# Swapping side chains on a minibinder for a GPW/gp25 family protein

The target is a GPW/gp25 family protein from Jatrophihabitans sp.

Target sequence: EDLDRSIRMVLLTAPGERLMRPDFGCRIWDLLFEPVTGNLLGLIAEAVRDSLARWEPRIVVDDVQPVIDADDAALIRITISYRVRVTNDRRNLVYPFYVIPHEPEV

Starting binder sequence: NEEEEEEFIEFLMEIADGIIDRLKDYLSDEMLEIMREAIEYAIKGKYKEYEKSKAKFKEHLSKKFSPKKTEDFIKLLEHIVNQLLELQ

Here is the predicted structure of the unmutated complex.
């Protein structure tokens, strides 16, 4: 569906990639190598919410809940709950984001 | 038509290049080029060539990184490919 593709495009685009719109996209790509912590999950939720609020005006984001996958610690499943502004239809999108965390020194 | 499909492929590769640019401090220029090549084959539907490029990428990664880190980069490549294909 077109909203689904638009949301995925925002999340998949790293800021600075578009010359005419250098701030378009989502800064989660700046978090790719960060340790997987509760702080990282909070930063991911903030980045996703901010980017969709800015770049997909056809929706209202109700909640962004990143969760570490139970079977793969490098996979963060981001559940995005939103409403379509015109219809007030409620939708969920699960966006997978893979990280390459810095291994802790032991 | 063919021209519209080529333009869309170029658009997808622009997105891919933005992501690849975020890896410059971690991967060699050669590894980045192999990764880009793999992505381009996948979005063009050339899956035999994609698999060959992915294996080449894994081979280069394994010379520099642990098996775990190598797998992490391969999963990232597969993720990028899957997400770009979702846009088609």
């Amino acid at each position: 569906e077109d909203l689904d593709r638009s949301i995925r495009m925002v999340l998949l685009t790293a800021p600075g990639e578009r010359l005419m719109r250098p701030d378009f996209g989502c800064r989660i790509w700046d978090l790719l190598f960060e340790p997987v912590t509760g702080n990282l999950l909070g930063l991911i939720a903030e980045a996703v919410r901010d980017s969709l609020a800015r770049w997909e005006p056809r929706i209202v984001v109700d909640d962004v809940q990143p969760v570490i996958d139970a079977d793969d610690a490098a996979l963060i499943r981001i559940t995005i709950s939103y409403r379509v502004r015109v219809t007030n239809d409620r939708r969920n999108l699960v966006y997978p984001f893979y990280v390459i965390p810095h291994e802790p020194e032991v | 038509n063919e021209e519209e499909e080529e333009e869309f492929i170029e658009f997808l590769m622009e997105i891919a290049d933005g992501i690849i640019d975020r890896l410059k401090d971690y991967l060699s220029d050669e590894m980045l080029e192999i990764m880009r090549e793999a992505i381009e084959y996948a979005i063009k539907g050339k899956y035999k060539e994609y698999e060959k490029s992915k294996a080449k990428f894994k081979e280069h990664l394994s010379k520099k990184f642990s098996p775990k880190k190598t797998e992490d980069f391969i999963k990232l490549l597969e993720h990028i490919v899957n997400q770009l294909l979702e846009l088609q």

Every structure and outcome here is a computational model's view of the interface, not a laboratory measurement.

## Step 1: Glu86 to Ile

Q: Does swapping the binder's Glu86 to Ile make it tighter or looser than the starting design?

A: Much tighter, by prediction. Glu86, on the binder's fourth helix, only grazes target Arg5 and Arg8, whereas Ile packs against Arg8, plausibly using the nonpolar stretch of that side chain. On the first helix, binder Asp17 and Asp21 also gain contact with target Arg18, Asp21 forming a salt bridge. This variant becomes the parent, the best design so far and the base for further swaps.

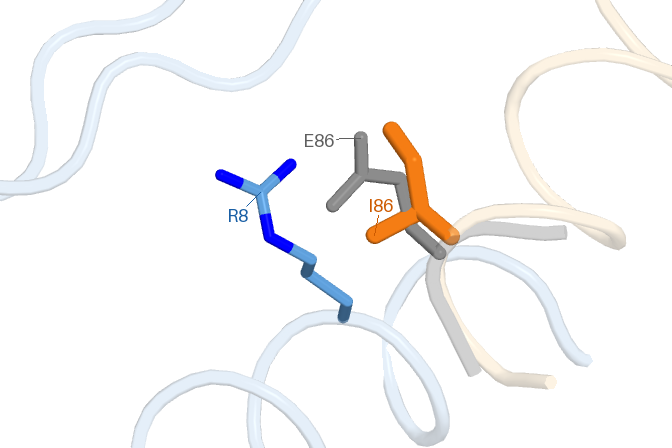
Glu86 to Ile beside target Arg8, with the old side chain gray, the new one orange and the target's residues blue. The close-ups each come from a single predicted structure, whose polar contacts are dashed; the description keeps to bonds found in a majority of the models.

## Step 2: Asp21 to Tyr, Asp72 to Leu, Ile86 to Thr

Q: Could these three binder swaps weaken the interaction?

A: Yes, weaker binding is predicted, so the parent stays. Tyr21 gives up the salt bridge to target Arg18, and the smaller, more polar Thr86 hardly reaches target Arg8. Leu72 rests on target Ile100 as Asp did. Either loss could explain the decline.

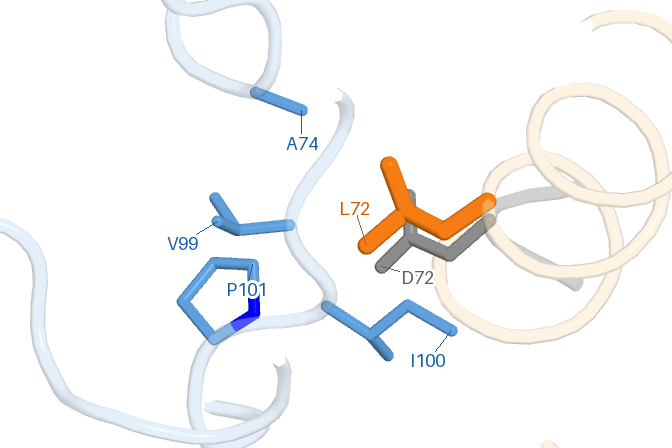
Binder Asp72 to Leu, with target Ala74, Val99, Ile100 and Pro101.

## Step 3: Tyr26 to Leu

Q: Is Tyr26 to Leu harmful or helpful to the complex?

A: Very harmful, in the prediction, and it is dropped. Tyr26, on the binder's first helix, lies against target Phe33. The Leu variant cannot be placed reliably on the target, so there are no new contacts to explain the result.

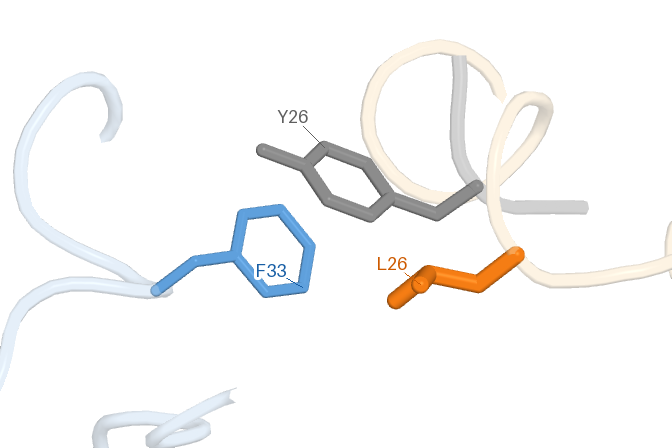
Tyr26 to Leu, with target Phe33.

## Step 4: Asp17 to Glu, Arg22 to Ala, Phe73 to Trp

Q: Is this variant a tighter or a looser binder than the parent?

A: Looser, as modelled, and it is set aside. Binder Glu17 still meets target Arg18, and Trp73 keeps Phe's contacts with target Phe33 and Ile100. Ala22, however, cannot replace Arg's salt bridge to target Asp30 or its hydrogen bond to the backbone of target Pro15. That loss is a possible cause, though the swaps are not separated.

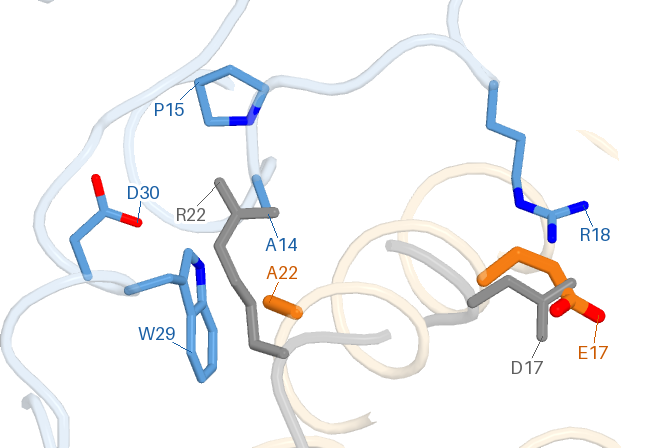
Arg22 to Ala and Asp17 to Glu, with target Pro15, Arg18, Trp29 and Asp30.

## Step 5: Asp21 to Trp, Gln83 to Trp

Q: Could these two tryptophans loosen the binder's hold?

A: Yes, predicted binding falls sharply, and neither is kept. Trp21 has no charge to pair with target Arg18 and only brushes it. On the fourth helix, Trp83 keeps Gln's contacts with target Leu12 and Pro96 and adds target Arg8 and Tyr95, while binder Leu87 loses Arg8. The extra bulk apparently does not repay what is lost.

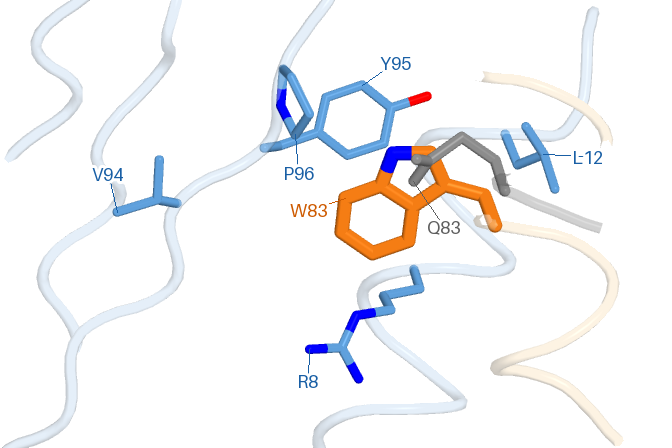
Gln83 to Trp, with target Arg8, Leu12, Tyr95 and Pro96.

## Step 6: Lys75 to Phe, Leu84 to Arg

Q: Does this pair of fourth-helix swaps help or harm the complex?

A: It is expected to do great harm, so the parent stands. Phe75 still lies on target Tyr98 but forfeits Lys's salt bridge to the target's Asp72. Leu84 packs against target Leu12, which Arg scarcely contacts. A nonpolar group facing a charge and a charge facing a nonpolar group both look like mismatches.

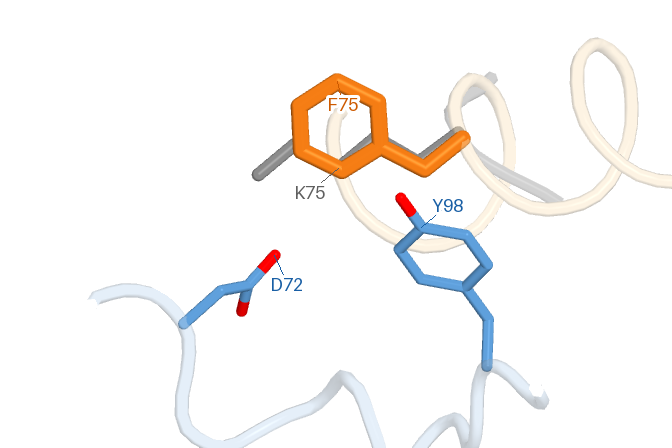
Lys75 to Phe, with target Asp72 and Tyr98.

## Step 7: Tyr26 to Lys, Asp72 to His

Q: With these swaps, does the binder hold more or less tightly than the parent?

A: More tightly, by prediction, making this the new parent. Lys26 preserves the contact with target Phe33, presumably through its long carbon chain. Binder Asp72 packs only against target Ile100, while His adds target Pro101 and a hydrogen bond to target Tyr98. Binder Leu87 also picks up target Leu12. His72 has the more visible gains, but either swap may contribute.

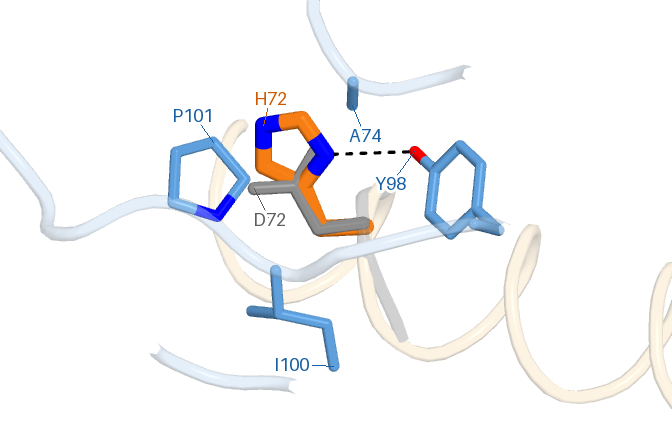
Binder Asp72 to His, with target Ala74, Tyr98, Ile100 and Pro101.

## Step 8: Ile80 to Val, Leu87 to Gly

Q: Could these two swaps weaken the interaction?

A: Yes, the computed weakening is large, and both are discarded. Binder position 80 only skims target Trp29 with either residue. Leu87, at the end of the fourth helix, nestles among target Arg5, Arg8, Met9 and Leu12, whereas Gly merely grazes Met9. Losing that side chain is the likelier cause, and glycine also tends to destabilize helices.

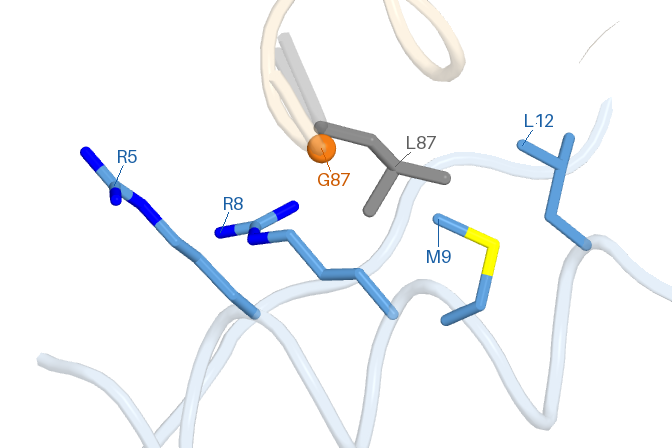
Leu87 to Gly, with target Arg5, Arg8, Met9 and Leu12.

## Step 9: Gln83 to Asn

Q: Is Gln83 to Asn helpful or harmful?

A: It is predicted to be very harmful to this parent, which is retained. Asn carries the same amide on a chain one carbon shorter. It keeps target Leu12 but loses target Pro96, and binder Leu87 slips off target Arg8 and Leu12. Among these neighbours, the shorter side chain seems to seat the helix less well.

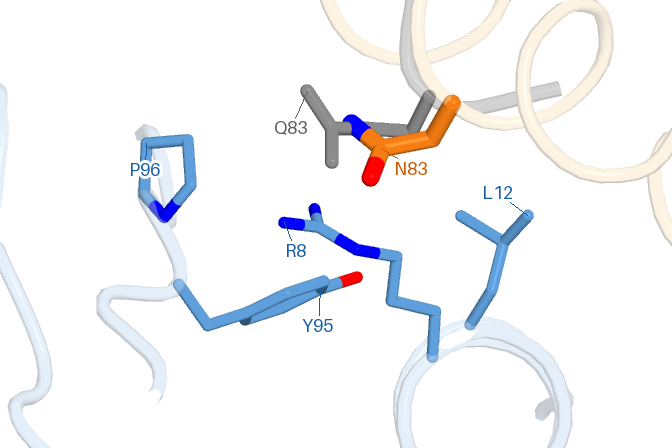
Gln83 to Asn, with target Arg8, Leu12, Tyr95 and Pro96.

## Step 10: His79 to Asn, Gln88 to Met

Q: Relative to the parent, is this variant tighter or looser?

A: Neither; predicted affinity is about the same, and the parent stays. Like His, Asn79 hydrogen-bonds to the backbone of target Pro96 and lies against target Tyr98, though it no longer packs against Pro96. The ring therefore seems dispensable. At the binder's tip, Gln88 hardly reaches target Arg5, and Met finds no lasting partner.

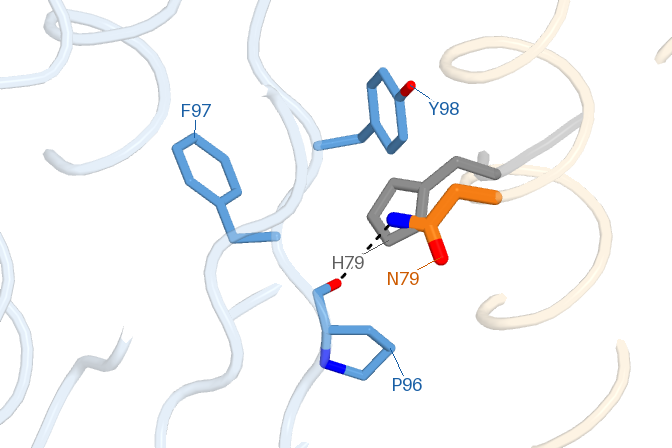
His79 to Asn, with target Pro96, Phe97 and Tyr98.

## Step 11: His72 to Val

Q: Could His72 to Val weaken binding?

A: Yes, severely in the prediction, so His remains. Val packs against target Ala74, Ile100 and Pro101, but its side chain cannot make His's hydrogen bond to target Tyr98. Farther away, binder Asp17 and Asp21 lose target Arg18, salt bridge included. Nonpolar contact alone seems a poor substitute for His, perhaps because the whole binder settles differently.

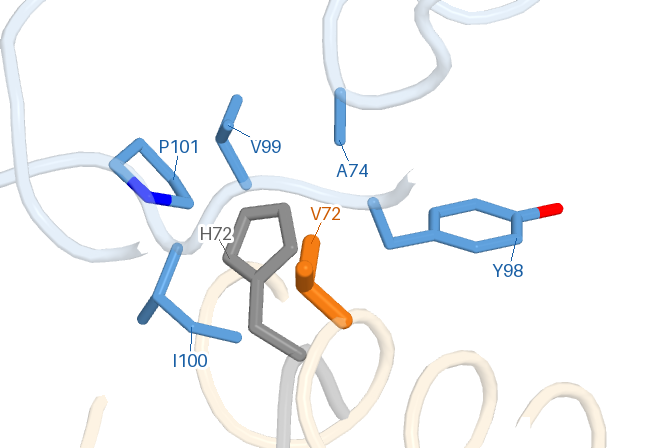
His72 to Val, with target Ala74, Tyr98, Ile100 and Pro101.

## Step 12: His79 to Asn, Gln83 to Asn, Leu84 to Met

Q: Are these three swaps together harmful or helpful?

A: Helpful, as modelled, and all three pass into the new parent. Asn79 keeps the hydrogen bond to target Pro96's backbone, and Met84 keeps Leu's contact with target Leu12. Asn83 trades Gln's packing against Leu12 and Pro96 for hydrogen bonds to target Tyr95 and the Pro96 backbone, and it also lies against Tyr95.

Asn83 alone fares very badly in step 9, so its value evidently depends on its neighbours. The smaller Asn79 or the flexible Met84 may let it find these polar partners.

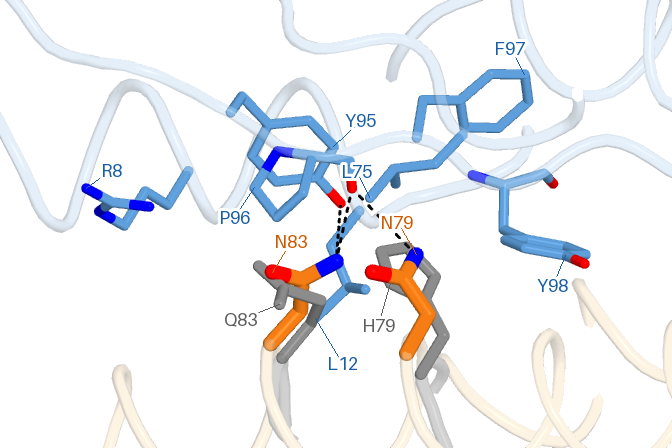
His79 to Asn and Gln83 to Asn, with target Arg8, Leu12, Tyr95, Pro96 and Tyr98.

## Step 13: Leu23 to Ile, Lys26 to Arg

Q: Do these first-helix swaps tighten or loosen binding?

A: Neither; computed affinity roughly matches the parent's, and they are not adopted. Both positions still rest on target Phe33, and Ile23 also reaches target Leu32. Each swap preserves its side chain's character, which probably explains the similar result.

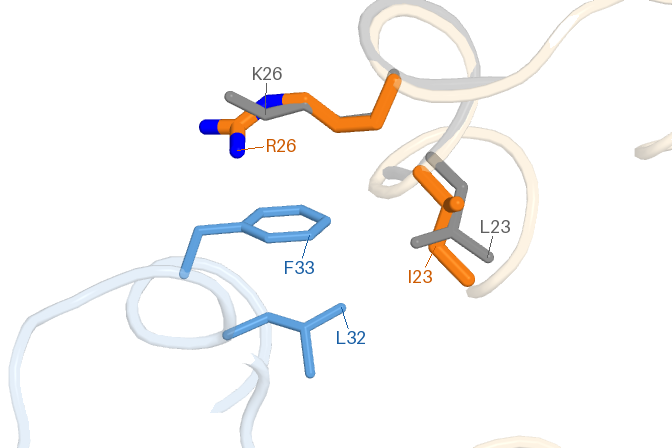
Leu23 to Ile and Lys26 to Arg, with target Leu32 and Phe33.

## Step 14: Arg22 to Glu, Lys75 to Arg

Q: Could this pair weaken the interaction?

A: Unlikely; predicted binding stays similar, and the parent is kept. Glu22 loses Arg's bonds to target Pro15 and Asp30 and brings a like charge near Asp30, but packs against target Trp29. Arg75 stays on target Tyr98 and makes a salt bridge to target Asp72 that Lys lacks in this parent. The changes may cancel, or Arg22 may matter less than its contacts suggest.

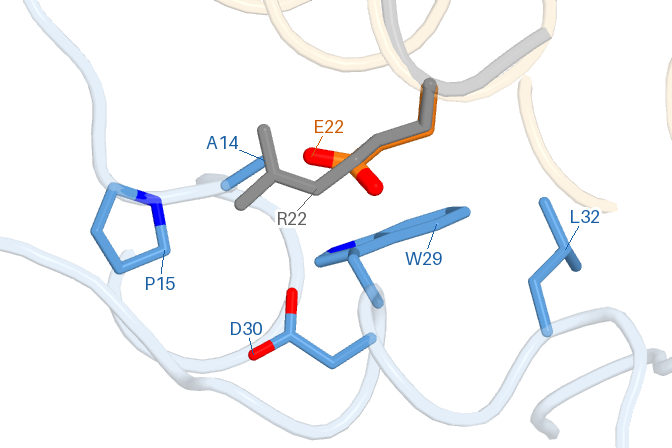
Arg22 to Glu, with target Pro15, Trp29 and Asp30.

## Step 15: Ser66 to Arg, Phe73 to Val

Q: Do these swaps harm or help the complex?

A: Neither; they are roughly neutral in the prediction and are not carried forward. In a binder loop, Arg66 loses Ser's hydrogen bond to target Glu103. Val73 only skims target Ile100, where Phe packs. Neither original contact appears essential.

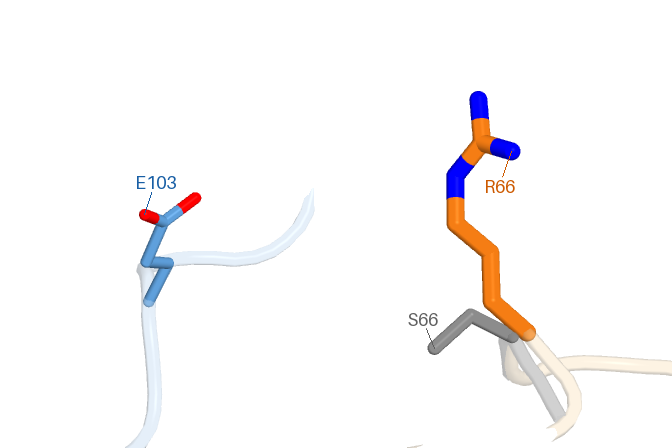
Ser66 to Arg, with target Glu103.

## Step 16: Arg22 to Ser, Lys69 to Glu, Leu87 to Pro

Q: Is this variant a tighter or a looser binder?

A: Far looser, by prediction, so the parent stands. Ser22 loses the bonds to target Pro15 and Asp30. Glu69 leaves target Ile100, and Pro87 gives up Leu's contacts with target Arg5 and Met9. Binder Asp17 and Asp21 also let go of target Arg18. Proline may distort the helix end, but no single swap can be blamed.

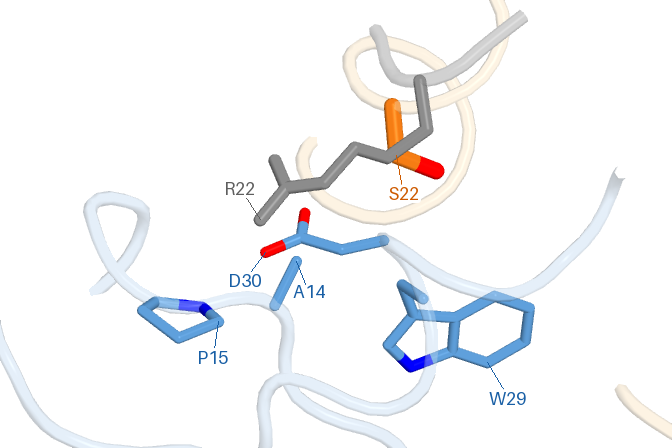
Arg22 to Ser, with target Ala14, Pro15, Trp29 and Asp30.

## Step 17: Phe11 to Ile, Leu76 to Phe

Q: Could these hydrophobic swaps weaken binding?

A: Probably not; expected affinity is about unchanged, and the parent remains. Ile11 loses Phe's contact with target Met9. Phe76 keeps Leu's contacts with target Leu32, Tyr98 and Ile100 and adds target Trp29. The gain may offset the loss, or both may be minor.

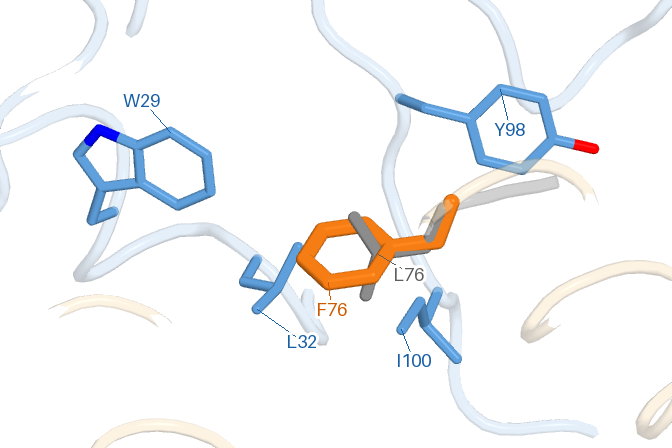
Leu76 to Phe, with target Trp29, Leu32, Tyr98 and Ile100.

## The final design

The best design comes from step 12 and is predicted to bind far better than the start. It carries Tyr26 to Lys, Asp72 to His, His79 to Asn, Gln83 to Asn, Leu84 to Met and Glu86 to Ile.

Final sequence: NEEEEEEFIEFLMEIADGIIDRLKDKLSDEMLEIMREAIEYAIKGKYKEYEKSKAKFKEHLSKKFSPKKTEHFIKLLENIVNNMLILQ

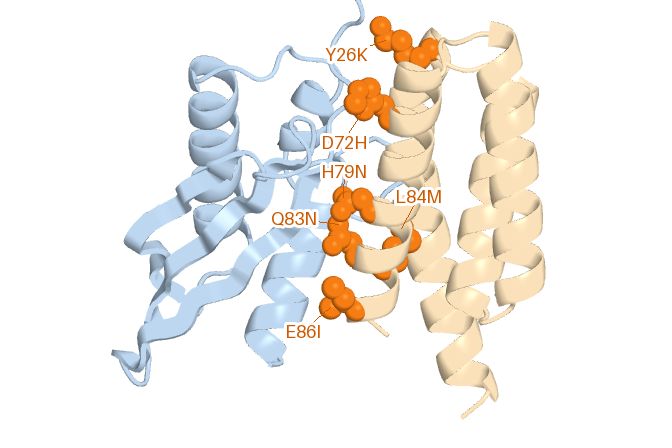
The whole final complex, with the target pale blue, the binder pale orange and the side chains that differ from the start as orange spheres.

## What this target wants from a binder

The predictions favor nonpolar side chains at the end of the binder's fourth helix: Ile86 against target Arg8, Leu87 against target Arg5 and Met9, and Leu or Met at 84 against target Leu12. Earlier in that helix they favor hydrogen bonding, from His72 to target Tyr98 and from Asn79 and Asn83 to the target's Tyr95 and Pro96 stretch. Asn83 is favored only in the company of Asn79 and Met84. Position 76 accepts Leu or Phe.

On the first helix, they favor Asp21 paired with target Arg18, and Leu or Ile at 23 with Lys or Arg at 26 against target Phe33.

The clearest things to avoid are Leu at 26, Val at 72 and Asn83 on its own. Combined swaps also argue, less directly, against aromatics at 21, Arg at 84, and Gly or Pro at 87.